Substitutions in a nanobody against FtsQ/DivIB

The target is a bacterial cell division protein containing an FtsQ/DivIB C-terminal domain.

Target sequence: MDEEGRVLSEERRAVVPGVPVISGLTEEELVSMRTSPGPKARAAVALIRALLRSGNALAAEISEIDMSRPEGPVLYTVDGVEVRLGAEDWDERLARLEGVLAQVATQDVSGVDLRFKDQVVLRRGPVR

Starting nanobody and first template, numbered sequentially along the chain: EVQLVESGGGLVQAGGSLRLSCVASGITFPSIIRAWYRQPPGNERDWVATIVDDEGYYADSVKGRFTVSRDNAKNTLYLQMNSLEPEDTATYYCWDLGLMIWGQGTLVTVSS

Predicted complex (target, then binder):
């Protein structure tokens, strides 16, 4: 239960497509998004722009952006698939992800790794 | 207390236009990322449009017909809706990413 009313349930957070939940920012970093975002918040905004540029299908599929990982952002789809995006080349990497969305949605895929040049590495199995 | 208040909904004939407003009160500066969602009767909330700073992004179903914009001096987000269709009938909500809150909604009904 959220006394502030911001995160009322995991279901509401996980199924609000087009505006992903951002994790891994401090409260100060989240507040800075309202005015003049600091470096980490600016990176999160830039990532959201990249998602929105990639098209409606991809933007609707991503429910969470985790900015806390040392090797770069990790995305989660509405179905719980983990996407390791890494720290660079977001437009190119997201284009590769978009190219495999149908395969990911129809197969038993639990993870996607986009950090390797010209590759999409799939991990199979149930989502956790 | 921080609130988002939507307005501008109503009954309109198919092919018509409406402009929705979302006013943020209780804060000095709105977030750079704000969005519009809609909930058709008996259905789940669907994404409509997102503004990042001054750049708008749209769901395919509204692209070319709807325009999101802002006036930060008034703490207001706008949604200009043109060429309305009965399928656009819904309660429209605004969302502010930095605050992670919803407004109360404004009903738009498009009659054929």
């Amino acid at each position: 239960m959220d006394e502030e009313g911001r995160v009322l349930s995991e279901e509401r957070r996980a199924v609000v497509p087009g505006v992903p939940v951002i994790s891994g920012l401090t409260e100060e970093e989240l507040v800075s998004m309202r005015t003049s975002p600091g470096p980490k918040a600016r990176a999160a905004v830039a990532l959201i722009r990249a998602l929105l540029r990639s098209g409606n299908a991809l933007a609707a599929e991503i429910s969470e952006i985790d900015m806390s990982r040392p090797e770069g952002p990790v995305l989660y789809t509405v179905d719980g698939v983990e996407v390791r995006l890494g720290a660079e080349d977001w437009d190119e990497r997201l284009a590769r992800l978009e190219g495999v969305l149908a395969q990911v949605a129809t197969q038993d895929v639990s993870g996607v790794d986009l950090r390797f040049k010209d590759q999409v590495v799939l991990r199979r199995g149930p989502v956790r | 207390e921080v609130q988002l208040v939507e307005s501008g909904g109503g009954l309109v004939q198919a092919g018509g236009s409406l402009r929705l407003s979302c006013v943020a009160s209780g804060i000095t500066f709105p977030s750079i990322i704000r969005a519009w969602y809609r909930q058709p009767p008996g259905n789940e909330r669907d994404w409509v449009a997102t503004i990042v700073d001054d750049e708008g992004y749209y769901a395919d179903s509204v692209k070319g017909r709807f325009t999101v914009s802002r006036d930060n001096a008034k703490n207001t987000l706008y949604l200009q809706m043109n060429s309305l269709e009965p399928e656009d009938t819904a309660t429209y909500y605004c969302w502010d990413l930095g605050l992670m809150i919803w407004g109360q909604g404004t009903l738009v009904t498009v009659s054929s």

Every structure and effect on binding here is a computed estimate, and none has been measured.

1. Q: What is the predicted impact of Y57N/L99E on binding strength? A: It decreases. In CDR2, N57 keeps the tyrosine's contact with target L52 and hydrogen-bonds to the backbone of target G18. In CDR3, E99 adds a salt bridge to target R34. However, the pose shifts and binder I33 leaves target V45 and I48, so the new polar bonds may not repay the lost hydrophobic packing.

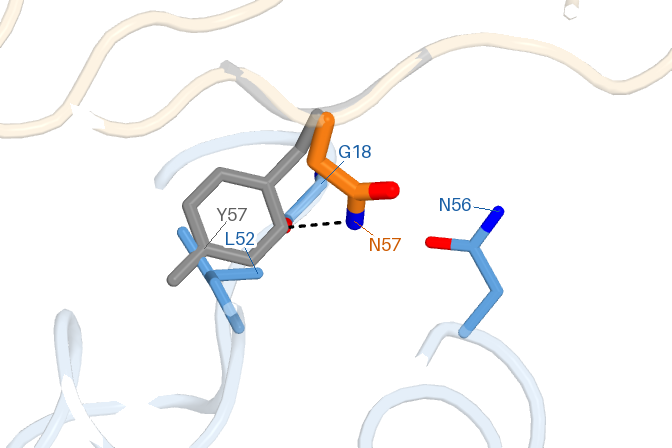
Y57N near target G18, L52 and N56, with the old binder laid onto the new pose (old side chain gray, new orange, target residues blue). The close-ups each come from a single predicted structure, whose polar contacts are dashed; the discussion ignores those that don't recur across predictions.

2. Q: Can I27E/I33Y/Y58T be regarded as beneficial in the model? A: No, it is highly detrimental, and no reliable complex emerges. Binder I27 and Y58 only graze the target, whereas I33 in CDR1 rests against target V45 and I48. A tyrosine may be too bulky there, though the substitutions cannot be separated.

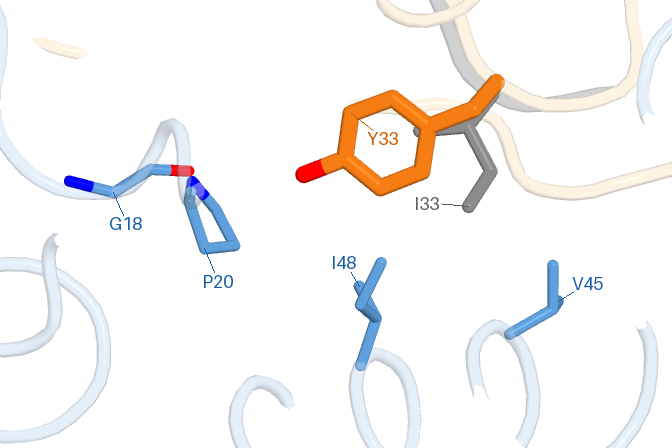
I33Y with target G18, P20, V45 and I48.

3. Q: Is P30S/M100I predicted to hurt or help binding? A: Neither. Serine at binder position 30 brushes target R34 just as proline does. In CDR3, I100 gives up the methionine's contact with target V21 and only skims target R12, which suggests that the V21 contact is dispensable.

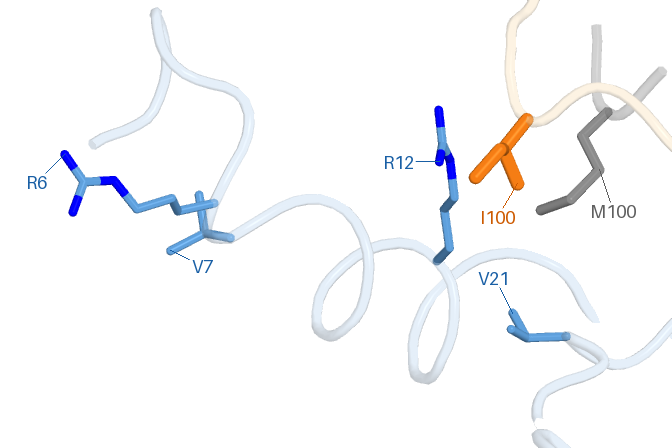
M100I with target R6, V7, R12 and V21.

4. Q: Does I32L/A59Q/W95I impair modelled binding? A: Yes, binding is impaired. Binder L32 reaches target P37, but the backbone hydrogen bond from I32 to target M33 is gone. In CDR3, W95 covers target V19, while the smaller I95 merely grazes target V16. Binder position 59 stays marginal, and neighboring D60 leaves target N56. Any of these losses could contribute.

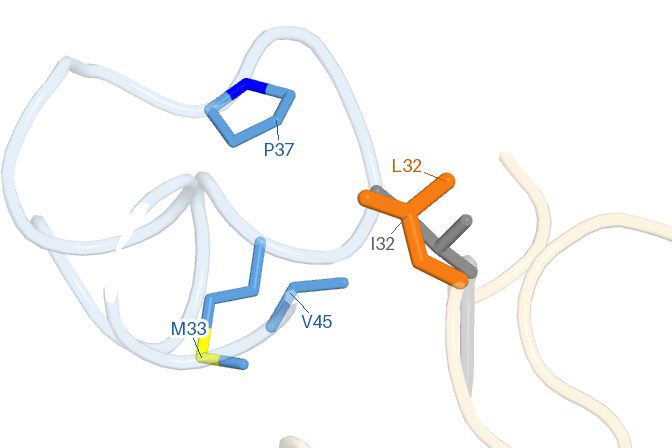
I32L with target M33, P37 and V45.

5. Q: Does F29Y/L97I reduce the predicted affinity? A: No, it seems steady. In CDR1, Y29 keeps the ring against target T35 and also meets target R34. In CDR3, I97 lies against target V19 and I22 as leucine does, so this hydrophobic patch appears to accept either isomer.

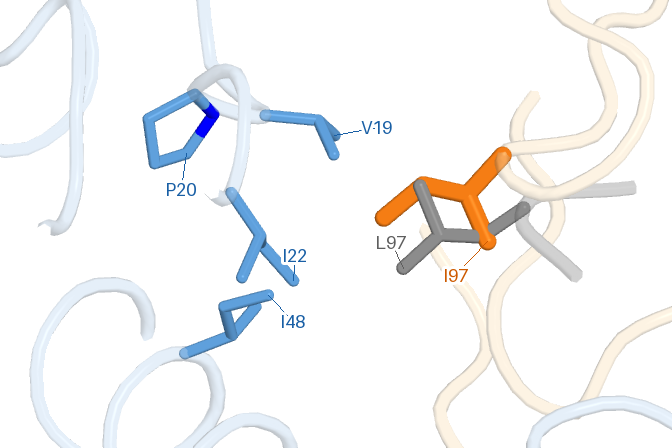
L97I with target V19, P20, I22 and I48.

6. Q: Would S31N/E55K/L97M be expected to bind any differently from the template? A: Yes, far more weakly, with no dependable pose. In the template, S31 touches target R34, L97 sits against target V19 and I22, and E55 lies near target R49. Placing lysine beside that arginine could cause repulsion, although the other substitutions may share the blame.

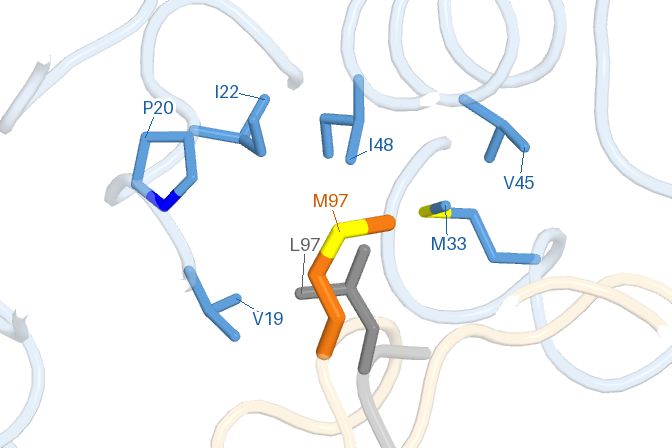
L97M with target V19, I22, M33 and I48.

7. Q: How does P30M/G98S affect predicted binding strength? A: It is essentially unaffected. Before and after, binder position 30 only brushes target R34, and position 98 only brushes target L30. Both seem peripheral enough to accept these larger side chains.

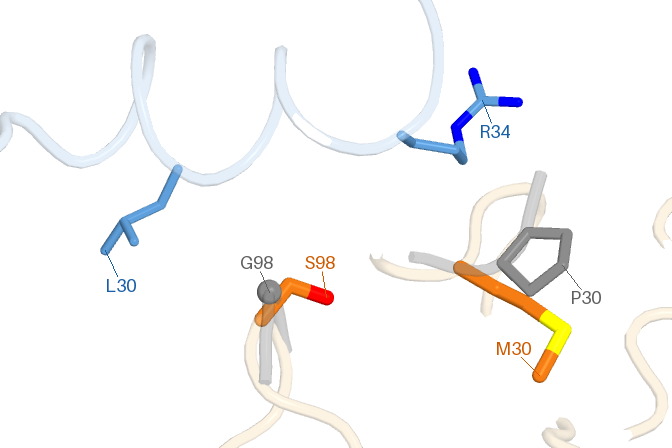
G98S and P30M with target L30 and R34.

8. Q: Does the model find I32L/V52K beneficial? A: No, it is severely detrimental, and the nanobody has no convincing placement. I32L is compatible with a pose in mutant 4, so suspicion falls on V52K. The template's V52, in CDR2, lies against target R49, where a lysine would bring extra length and a like charge.

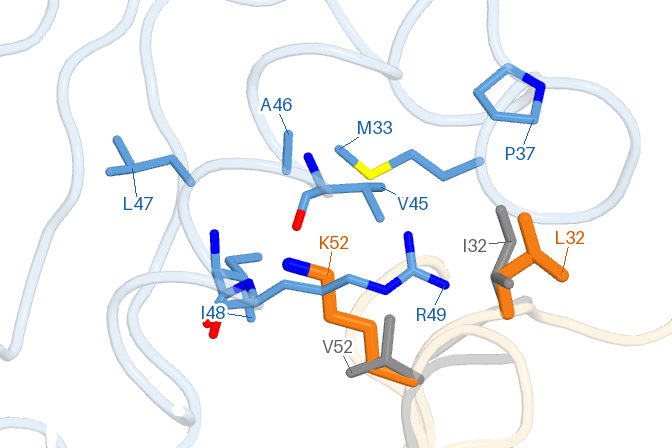
I32L and V52K laid onto the template's pose, near target M33, P37, V45 and R49.

9. Q: Does P30N/I33Q/M100S hurt or help in the prediction? A: It hurts greatly, leaving no trustworthy complex. Binder positions 30 and 100 have tolerated other replacements, which makes I33Q the likeliest cause. It would put a polar amide where isoleucine meets the hydrophobic target residues V45 and I48.

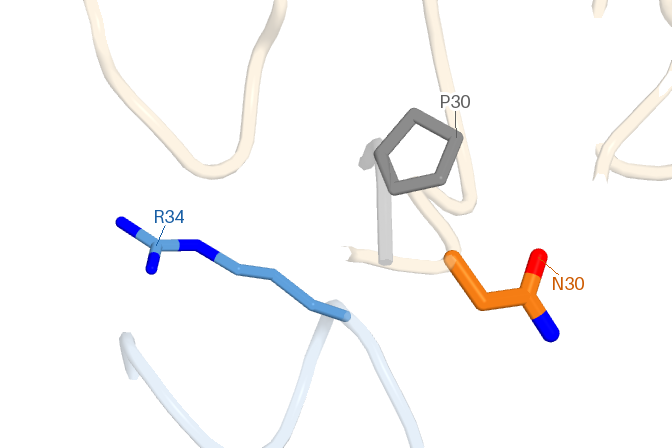
P30N with target R34.

10. Q: Is I33V/Y57F/G98A predicted to impair binding? A: No, it improves binding, and this mutant becomes the template. Binder V33 keeps target V45 while releasing I48. F57, lacking the hydroxyl, contacts target R53 as well as L52, and nearby E55 gains a salt bridge to R53. A98 lightly touches target L30, M33 and R34. Binder Y37 loses its hydrogen bond to the backbone of target V19, and D60 its packing with target N56. A closer fit of CDR2 to the target helix may outweigh these losses, but no substitution is tested alone.

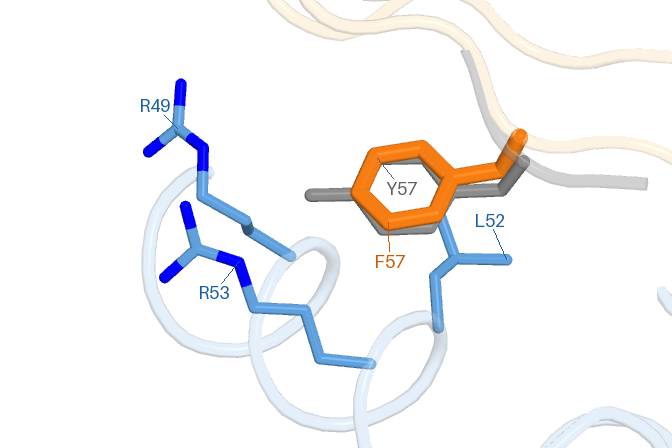
Y57F with target R49, L52 and R53.

11. Q: Does V52I/F57I lower the computed affinity? A: Yes, it seems to fall sharply. Binder I52 adds target I48 and L52 to its contact with R49, but I57 keeps only target L52 and loses R53. The template's contacts from I32 to target P37 and from D60 to target N56 also disappear. Extra bulk at 52 apparently cannot make up for the missing ring, and may itself disturb the fit.

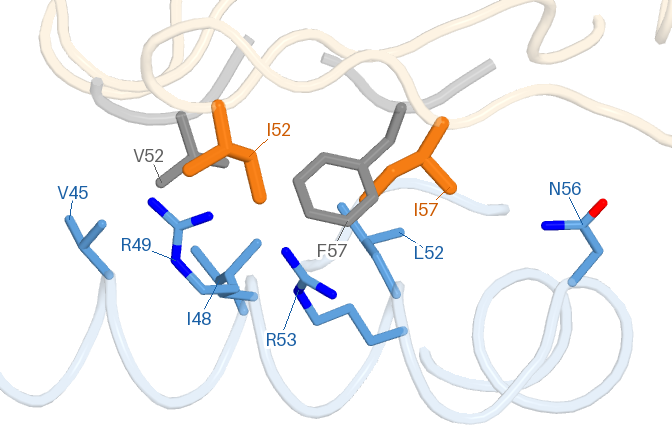
V52I and F57I with target I48, R49, L52 and R53.

12. Q: Would P30A/E55I change how the template is predicted to bind? A: Yes, it binds much more weakly, and the model cannot settle on a pose. Binder P30 is marginal, but E55 now forms salt bridges with target R49 and R53. Isoleucine cannot pair with those charges, which is the probable explanation.

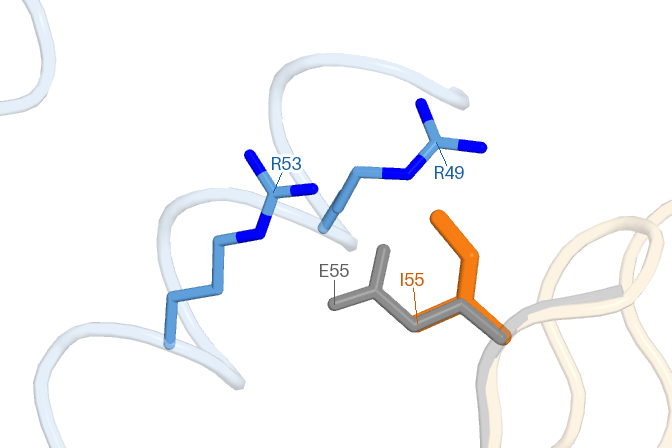
E55I laid onto the template's pose, near target R49 and R53.

13. Q: What does E55K/W95E/L99F do to modelled binding strength? A: It drops steeply, with no credible complex. The binder's charge is reversed beside target R49 and R53, an acid replaces the tryptophan on hydrophobic target V19, and a ring replaces the leucine against target R34. The first two look especially unsuitable, but their shares are unknown.

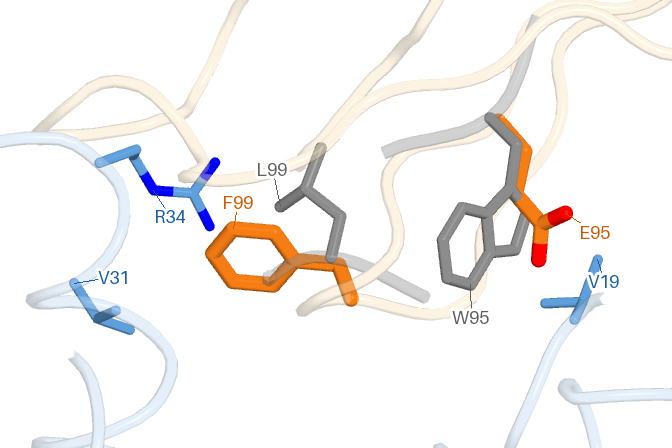
L99F and W95E laid onto the template's pose, near target V19, V31 and R34.

14. Q: Can F29Q/I32W/V52Q be counted as a predicted benefit? A: No, it is very detrimental, and no firm pose remains. Binder F29 loses the ring that lies along target R34 and T35. Tryptophan may overfill the space I32 occupies among target M33, P37 and V45, and glutamine replaces the compact V52 against target R49. Each is a plausible cause.

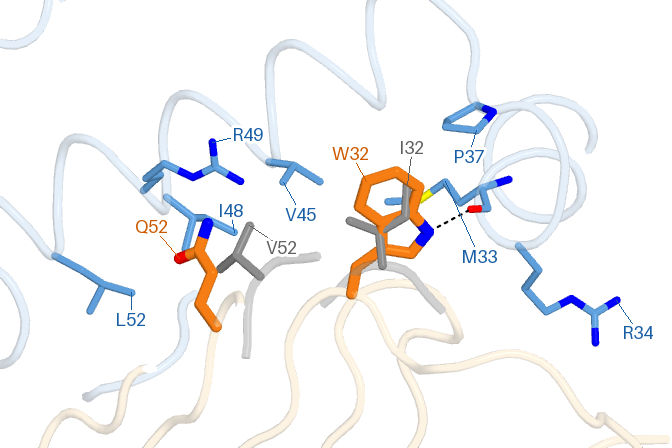
I32W and V52Q with target M33, P37, V45 and R49.

15. Q: Should A98G/M100Q hurt or help, according to the model? A: Neither. Binder G98 still skims target L30 and M33, and Q100 trades a faint contact with target R12 for faint ones with target I22 and L30. This hints that the methyl of A98 contributes little to the gain in mutant 10.

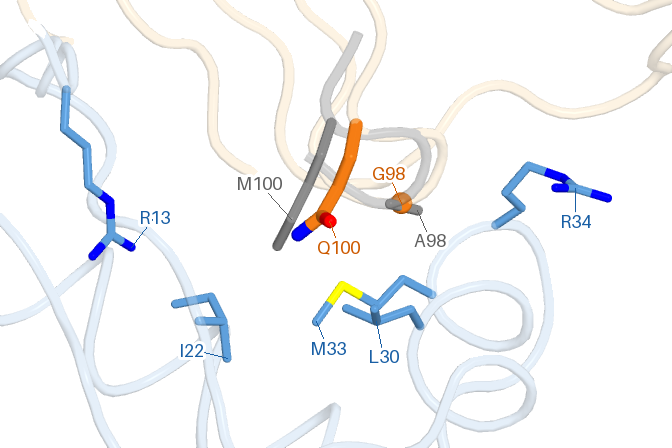
M100Q and A98G with target I22, L30, M33 and R34.

16. Q: Does I27T/P30A/F57I impair computed binding? A: Yes, severely. Binder T27 loses the isoleucine's contact with target R34, while A30 stays marginal. I57 touches target R49 and L52 but abandons R53, and the bonds from E55 to target R53 and from D60 to target N56 break. Both mutants carrying F57I fare badly, which supports a role for the ring without isolating it.

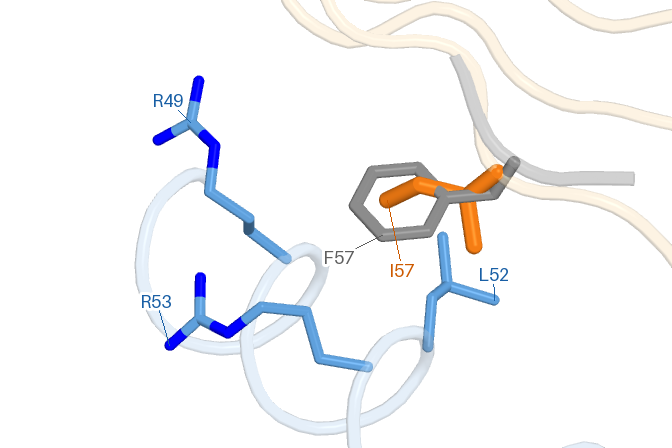
F57I with target R49, L52 and R53.

17. Q: Does E55L/L97Q reduce the expected affinity? A: Yes, it seems to fall a long way, and the placement becomes unreliable. Leucine removes the binder's salt bridges to target R49 and R53, while glutamine puts a polar group where L97 meets target I22 and M33. Either mismatch might suffice.

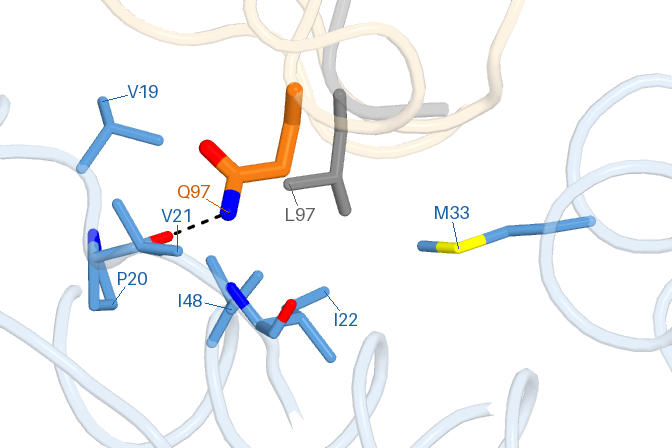
L97Q with target V19, I22, M33 and I48.

18. Q: Would R34M/M100R bind any differently from the template in the model? A: Yes, more strongly, and both substitutions are kept. Binder R100 hydrogen-bonds to the backbone of target I22, where methionine only grazes target R12. The binder's own position 34 makes no steady target contact as either residue, so the contacts do not explain its part. Binder S31 and A98 also settle against target R34. The gain belongs to the pair.

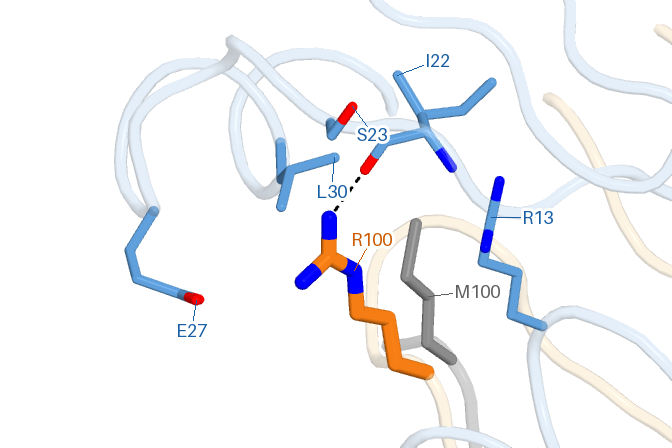
M100R with target R13, I22, S23, E27 and L30.

Mutant 18 is the best design overall, carrying I33V/R34M/Y57F/G98A/M100R. It is predicted to bind far better than the starting nanobody, with moderate confidence in the interface.

Final sequence: EVQLVESGGGLVQAGGSLRLSCVASGITFPSIVMAWYRQPPGNERDWVATIVDDEGFYADSVKGRFTVSRDNAKNTLYLQMNSLEPEDTATYYCWDLALRIWGQGTLVTVSS

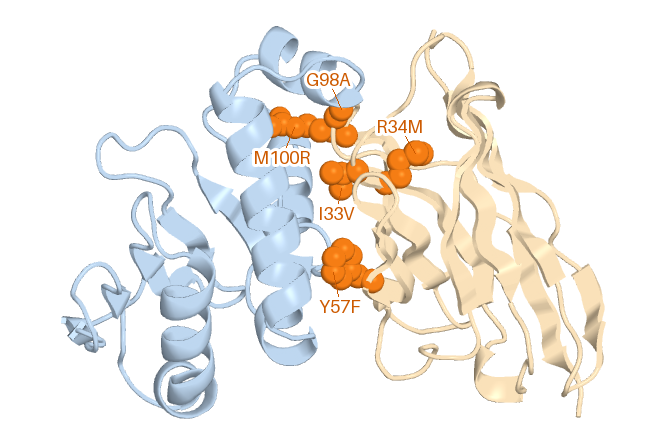
The final complex, with the target pale blue, the binder pale orange and side chains that differ from the start as orange spheres.

What does this target want? Along the helix bearing target R49, L52 and R53, the predictions favor an acid at binder position 55, an aromatic ring at 57 and a compact valine at 52. For the hydrophobic surface around target V19, I22, M33 and V45, they favor I32, a small aliphatic residue at 33, W95, and leucine or isoleucine at 97. In the final model, binder I27, F29, S31, A98 and L99 surround target R34, with D96 supplying a salt bridge, and R100 reaches the backbone of target I22. Framework Y37 and W47, never varied, cover the target's V16 to V19 loop.

The predictions disfavor losing the acid at binder position 55, placing polar side chains at 33, 52, 95 or 97, and adding bulky rings at 32 or 33, though all this is inferred from combined substitutions. Positions 30, 98 and 100 look the most forgiving.